Interviewer: The target is a Fur family transcriptional regulator from Oxalobacter.

Target sequence: MNRSSQYQTRHRKTLFSYLESLSGKHVTASDIHHHFQQLGISIGMSTIYRHLERMIDEGLVNQYLLDKTDAACFEYVGSHQEDEKTSCFHFKCESCGKLIHLHCDELGLIQDHLLKKHGLDINSLRTVLYGSCTQCMNSSHR

Starting minibinder: NPESEAELRAFMARVFVAYRRFLERAKRRGNEALVRELRDVFDRIADGEGDNEYLFRELLRLAERL

Predicted complex (target, then binder):
């Protein structure tokens, strides 16, 4: 029996449990590391990234890039999610800073159009739409 | 050393972002050789095998083939 294999299996289960409990919320690799520290479990950043890569390849986790100064964020998307390319888009309100996850078929159509008609492949992991959310627009009225 | 640890975390975060972007593009183009080369470089960075700055430059050099 390989003891390092037992530790890696336990680390994967702990990581998966954490991400699953946060379904619909984004976390960074640093957030994951802090979670392990709070549980008193020693884990290296490289181990976290390897598990994340496997979960992304398995379709259980999506990676998002929200701005240039932050690390990528990760989100559990569940075992039924096959292709979430249309769901990779984000909106950031410039007034309140709220980050909204866009699940919009029309943005997928725009992505297809840009590729087919203009030869432009959008990097959805780095695509963020900026503007004002309706909450901020409503509160700015008289 | 907390400062050195924070620098390594920031480096790994940048590496992972670049690596996933290049890997996905190589997969979409069906370039299986490039996919394997990108994974090999990332595994070496993750394992701490060699000079991180050199290996990150190798990752960027491979991306020129996209």

Designer: All structures and binding effects here are computational predictions, not measurements.

Interviewer: Would E24D disrupt binding to the target?

Designer: No, it enhances predicted binding. Glu24, on the binder's first helix, sits near the target's Asp57, while the shorter aspartate makes no lasting contact. Less repulsion may explain the gain, although binder Arg20 loses its salt bridge to target Glu53. This becomes the template, the best design so far, on which further substitutions are made.

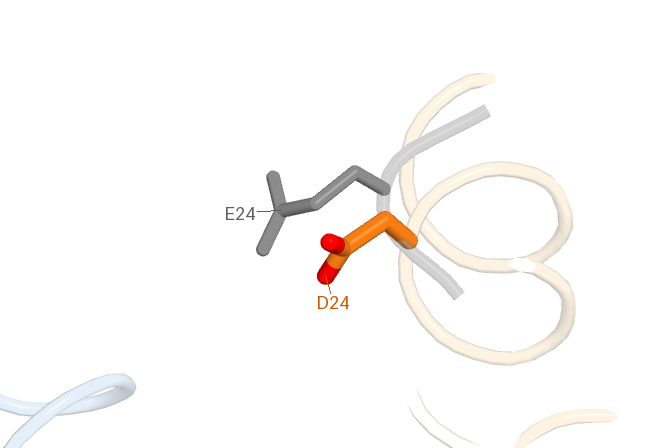
E24D, with no target residue near enough to draw; close-ups show old side chains in gray, new ones in orange and target residues in blue. Throughout, dashed lines are the polar contacts of just the one model drawn; a bond that most other predictions lack is treated as absent in the text.

Interviewer: Rate V17I+R39W: helps, hurts, or neutral?

Designer: It hurts in the prediction. On the first helix, Ile17 rests against the target's Leu65 as valine did. On the second, Trp39 trades arginine's salt bridge with target Asp57 for packing against target Arg50. The binder shifts, and its Lys27 also loses Asp57. Leaving that acid without these partners may be the cost.

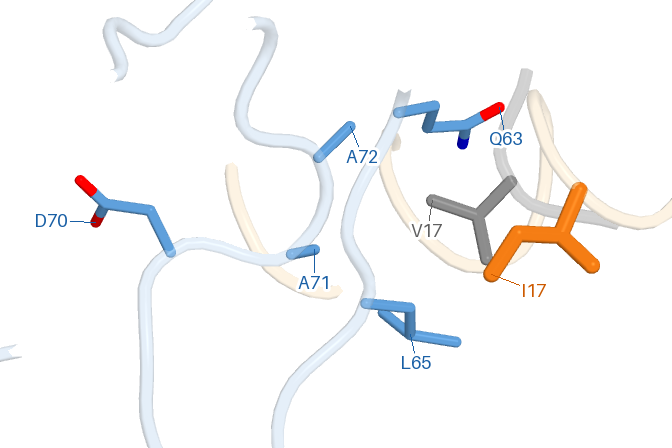
V17I with target Gln63, Leu65, Ala71 and Ala72.

Interviewer: Does R20Y+A46H outperform the template?

Designer: No, it is predicted to underperform badly, with no reliable placement on the target. The template's Arg20 lies against target Ile56 and Gln63 and pairs with Asp57, a charge pairing tyrosine cannot supply. Ala46, on the binder's second helix, only grazes target Ser46 and Arg50. Either substitution could be responsible.

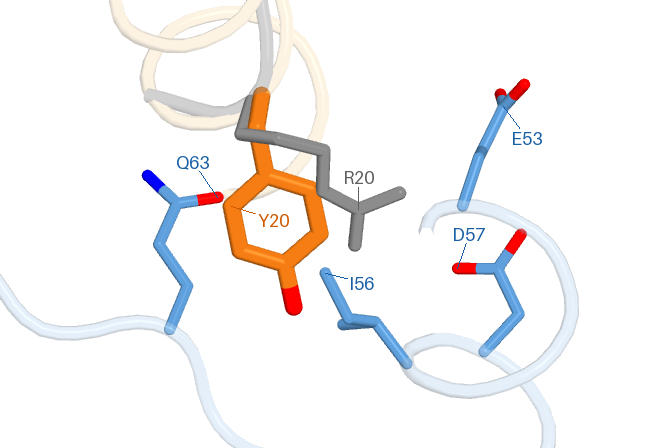
R20Y, laid onto the earlier pose, with target Glu53, Ile56, Asp57 and Gln63.

Interviewer: Does Y19F+R28Y strengthen binding?

Designer: No, modelled binding gets weaker. Both sit on the first helix. Phe19 still touches the target's Glu53 but lacks the hydroxyl that hydrogen-bonded to it, and Tyr28 gives up arginine's salt bridge to target Asp121. Binder Arg20 and Arg39 gain bridges to Glu53, apparently without compensating.

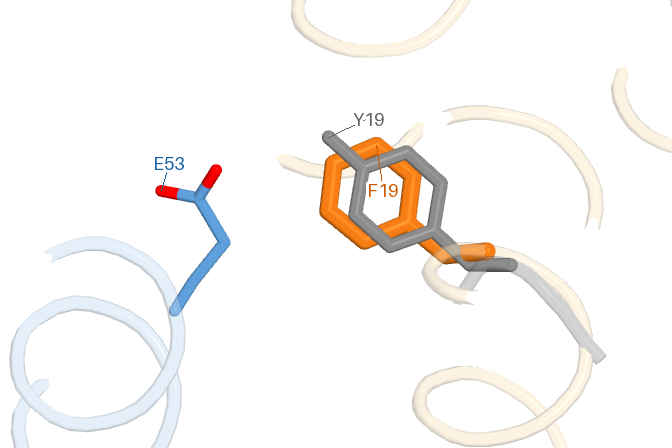
Y19F with target Glu53.

Interviewer: Would D43A bind any differently from the template?

Designer: Yes, more weakly, as computed. Asp43, on the second helix, forms a salt bridge and a backbone hydrogen bond with the target's Arg50, though it lies near the like-charged Glu53. Alanine holds no steady contact, so losing a polar side chain beside Arg50 may be what hurts.

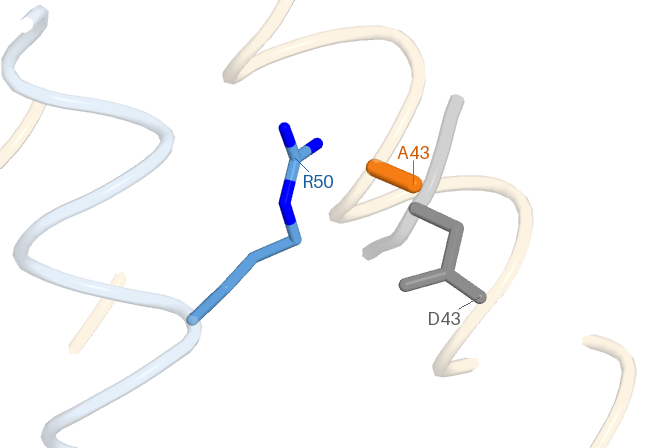
D43A with target Arg50.

Interviewer: Is V17H+R28H harmful or helpful to the complex?

Designer: Very harmful in the prediction, which finds no dependable binding arrangement. A polar ring replaces the valine against target Leu65, and the arginine bridging to target Asp121 gives way to a shorter, mostly uncharged residue. I cannot separate their effects.

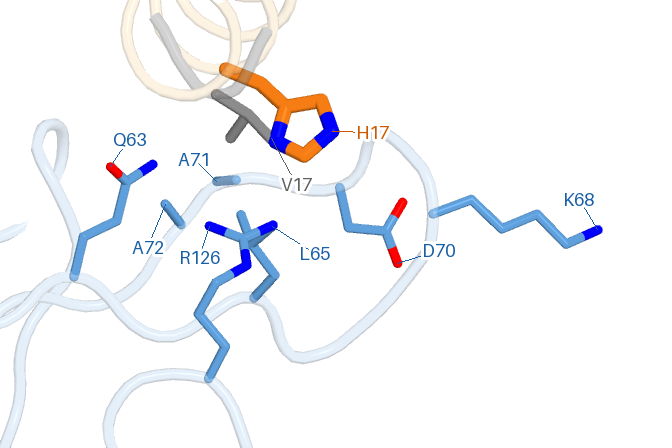
V17H with target Gln63, Leu65, Asp70 and Ala71.

Interviewer: Would F16L+A46D+D47W disrupt binding?

Designer: Yes, predicted binding is severely disrupted, and the binder's position becomes uncertain. Phe16, on the first helix, nestles among the target's Tyr49, Glu53, Ile56, Gln63 and Phe74, a site leucine may underfill. The design also adds charge at the marginal position 46 and removes binder Asp47's salt bridge to target Arg50.

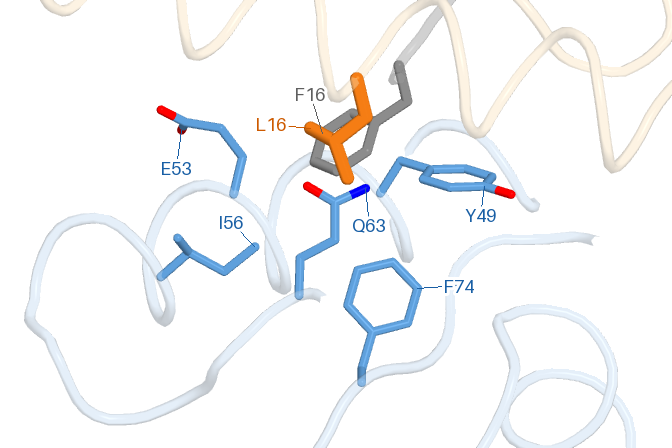
F16L with target Tyr49, Glu53, Ile56, Gln63 and Phe74.

Interviewer: How would you rate D43N?

Designer: Neutral, by prediction, so the template stays. Asn43 only brushes the target's Arg50, while binder Arg39 gains a salt bridge to target Glu53. The charge at 43 therefore looks dispensable. Given the alanine result, polarity may matter, though the contacts don't fully explain the difference.

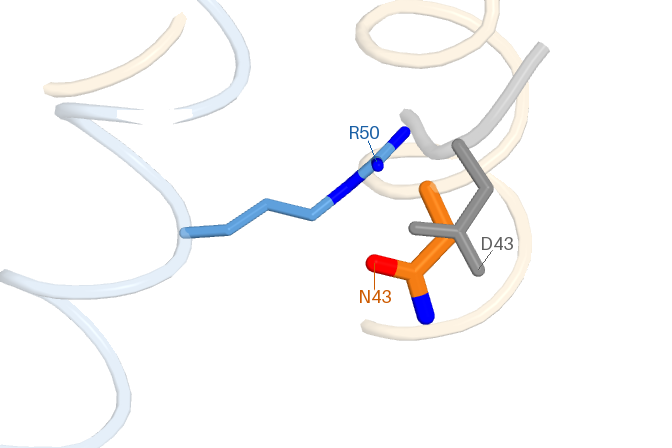
D43N with target Arg50.

Interviewer: Does V17W+R39K outperform the template?

Designer: No, it falls far short in the model, with no convincing docked position. Tryptophan may be too bulky where valine meets target Leu65. Lysine keeps the charge that pairs with target Asp57 but has less reach than arginine, so it could contribute too.

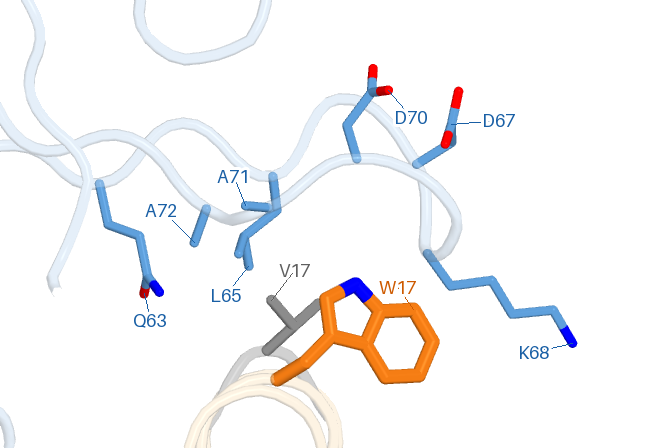
V17W with target Gln63, Leu65, Asp70 and Ala71.

Interviewer: Does F16L+Y19D strengthen binding?

Designer: No, expected binding gets much weaker, and no trustworthy complex emerges. The binder again loses its ring at 16, and an acid replaces the tyrosine that hydrogen-bonds to the target's Glu53, inviting repulsion. Both Leu16 designs fare badly, but neither isolates that substitution.

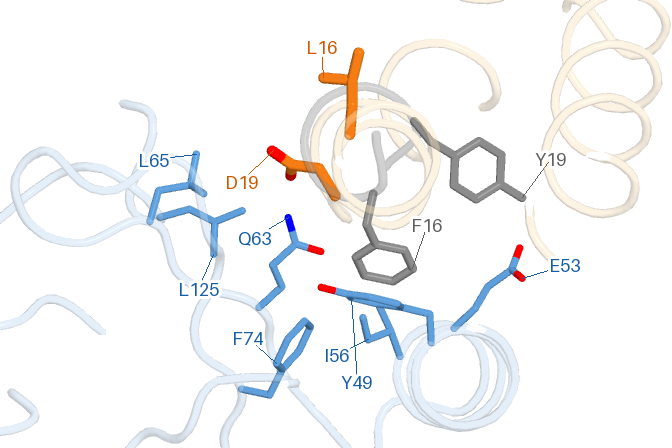
F16L+Y19D, laid onto the earlier pose, with target Tyr49, Glu53, Ile56 and Phe74.

Interviewer: Would M12A+A13S+F42L bind any differently?

Designer: Yes, far more weakly by prediction, with the placement unresolved. On the template's first helix, Met12 covers target Tyr49 and Ala13 meets target Ala71. On the second, Phe42 skims target Tyr49 and Glu53. Shrinking two side chains and making the other polar plausibly erodes this nonpolar patch.

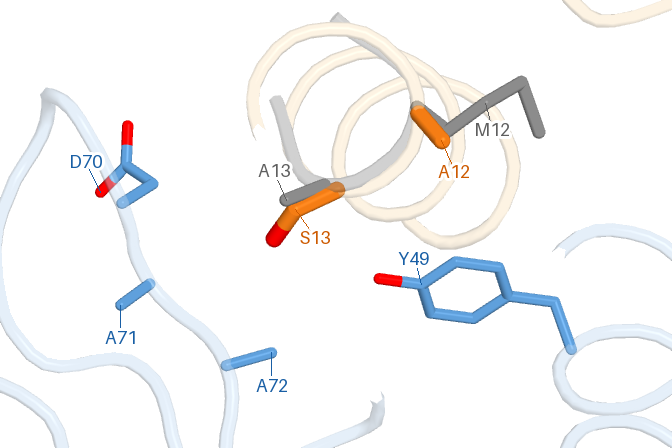
A13S and M12A with target Tyr49, Asp70, Ala71 and Ala72.

Interviewer: Is E5P+F16W harmful or helpful?

Designer: Helpful, the prediction says, and it becomes the template. Position 5, near the start of the first helix, makes no stable target contact before or after. Trp16 keeps aromatic packing against target Tyr49, Glu53 and Phe74 and adds a hydrogen bond to Gln63, which phenylalanine's ring cannot make. Binder Phe42 and Ala46 also settle against target Tyr49 and Ser46, respectively. Tryptophan is the likelier cause, but proline's share is unknown.

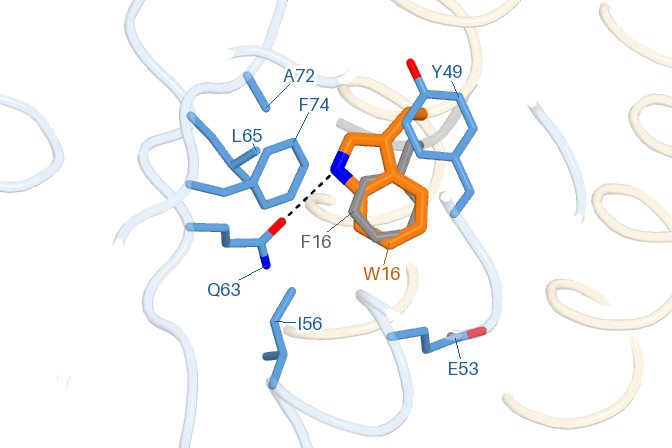
F16W with target Tyr49, Glu53, Ile56, Gln63 and Phe74.

Interviewer: Would D24E+F42W disrupt binding?

Designer: No, it enhances computed binding and is carried forward. The restored Glu24 hydrogen-bonds to the target's Gln63, which aspartate hardly reached, so the preferred length here may depend on context. Trp42 offers target Tyr49 a broader ring than phenylalanine did. The pair improves on the template even though binder Asp43 loses its bridge to target Arg50.

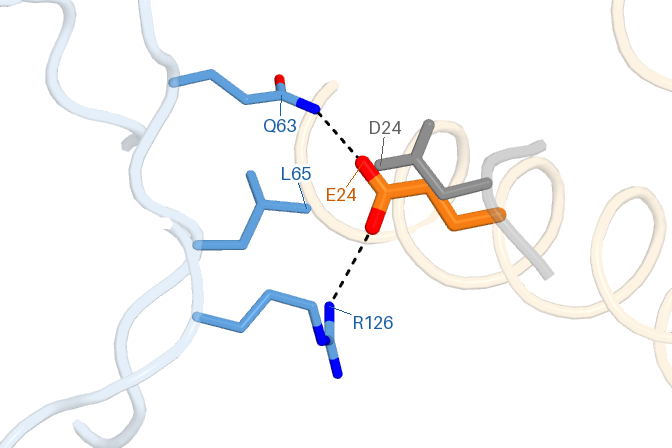
D24E with target Gln63, Leu65 and Arg126.

Interviewer: Rate M12W.

Designer: Neutral in the model, so Met12 stays. Tryptophan keeps methionine's contacts with target Met45 and Tyr49 and reaches Ser46. Binder Arg9 and Trp42 gain hydrogen bonds to target Ser30 and Glu53, respectively, while binder Arg21 loses one to the backbone of target Leu65. There seems to be room for bulk, but no net reward.

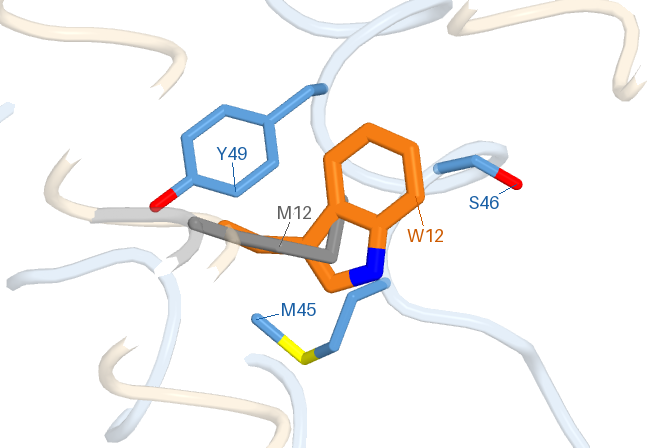
M12W with target Met45, Ser46 and Tyr49.

Interviewer: Does V17I+R21A+A46L outperform the template?

Designer: Yes, it is predicted to, and becomes the new template. Val17 touches target Ala71 and Ala72, whereas Ile17 spans Leu65 and Ala71. Leu46 extends alanine's packing on target Ser46 to Arg50 and adds a backbone hydrogen bond with Ser46. Ala21, on the first helix, gives up arginine's hold on target Leu65, and binder Arg20 and Glu24 let go of target Gln63. Better nonpolar packing may outweigh those losses. Ile17 also appeared in a weaker design, so it cannot take the credit alone.

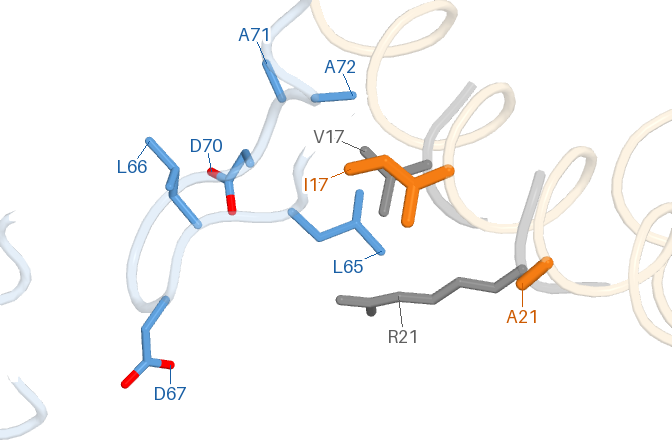
V17I and R21A with target Leu65, Asp70, Ala71 and Ala72.

Interviewer: Does R9E+K27R strengthen binding?

Designer: No, predicted binding stays about the same, and the template is unchanged. Both lie on the first helix. Glu9 leans on target Met45 as arginine did and adds a hydrogen bond to Ser30. Arg27 preserves lysine's salt bridge to target Asp57, and binder Arg20 regains contact with target Gln63. Keeping the existing interactions may explain the tie.

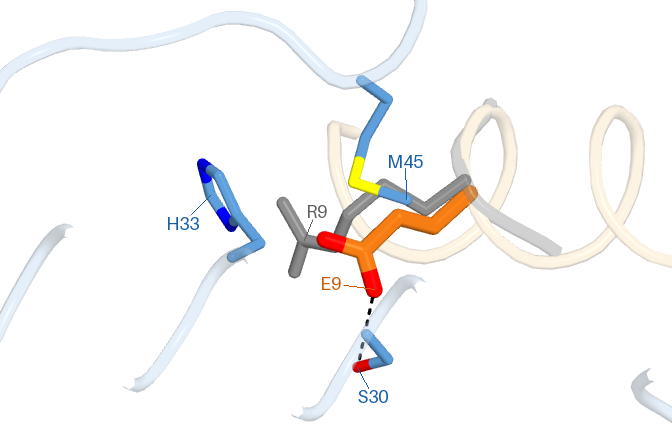
R9E, with the old binder laid onto the new pose, beside target Ser30, His33 and Met45.

Interviewer: Which design is best overall?

Designer: The one carrying E5P+F16W+V17I+R21A+F42W+A46L, with position 24 back at glutamate. It is predicted to bind far better than the start, with a confidently modelled interface.

Final sequence: NPESPAELRAFMARVWIAYRAFLERAKRRGNEALVRELRDVWDRILDGEGDNEYLFRELLRLAERL

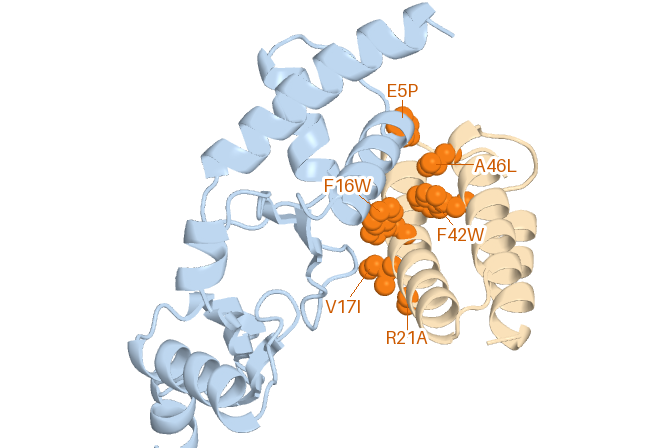
The final complex, with the target pale blue, the binder pale orange and side chains that differ from the start as orange spheres.

Interviewer: What does this target want from a binder?

Designer: The predictions favor a large aromatic at binder position 16, particularly tryptophan, set among target Tyr49, Glu53, Ile56 and Phe74 and hydrogen-bonded to Gln63. Around it they favor nonpolar packing: binder Met12 and Trp42 on Tyr49, a small Ala13 by Ala71, a medium branched residue at 17 by Leu65, and Leu46 against Ser46 and Arg50.

They also favor polar partners for the target's charges: binder Tyr19 and Arg20 for Glu53, Arg20, Arg39 and a positive residue at 27 for Asp57, and Asp47 for Arg50. Binder position 9 appears tolerant, and 43 accepts aspartate or asparagine.

They disfavor alanine at 43. With less certainty, since these substitutions came in combinations, they argue against shrinking 12 or 16, putting histidine or tryptophan at 17, losing the hydroxyl at 19, and stripping Asp57 of its positive partners.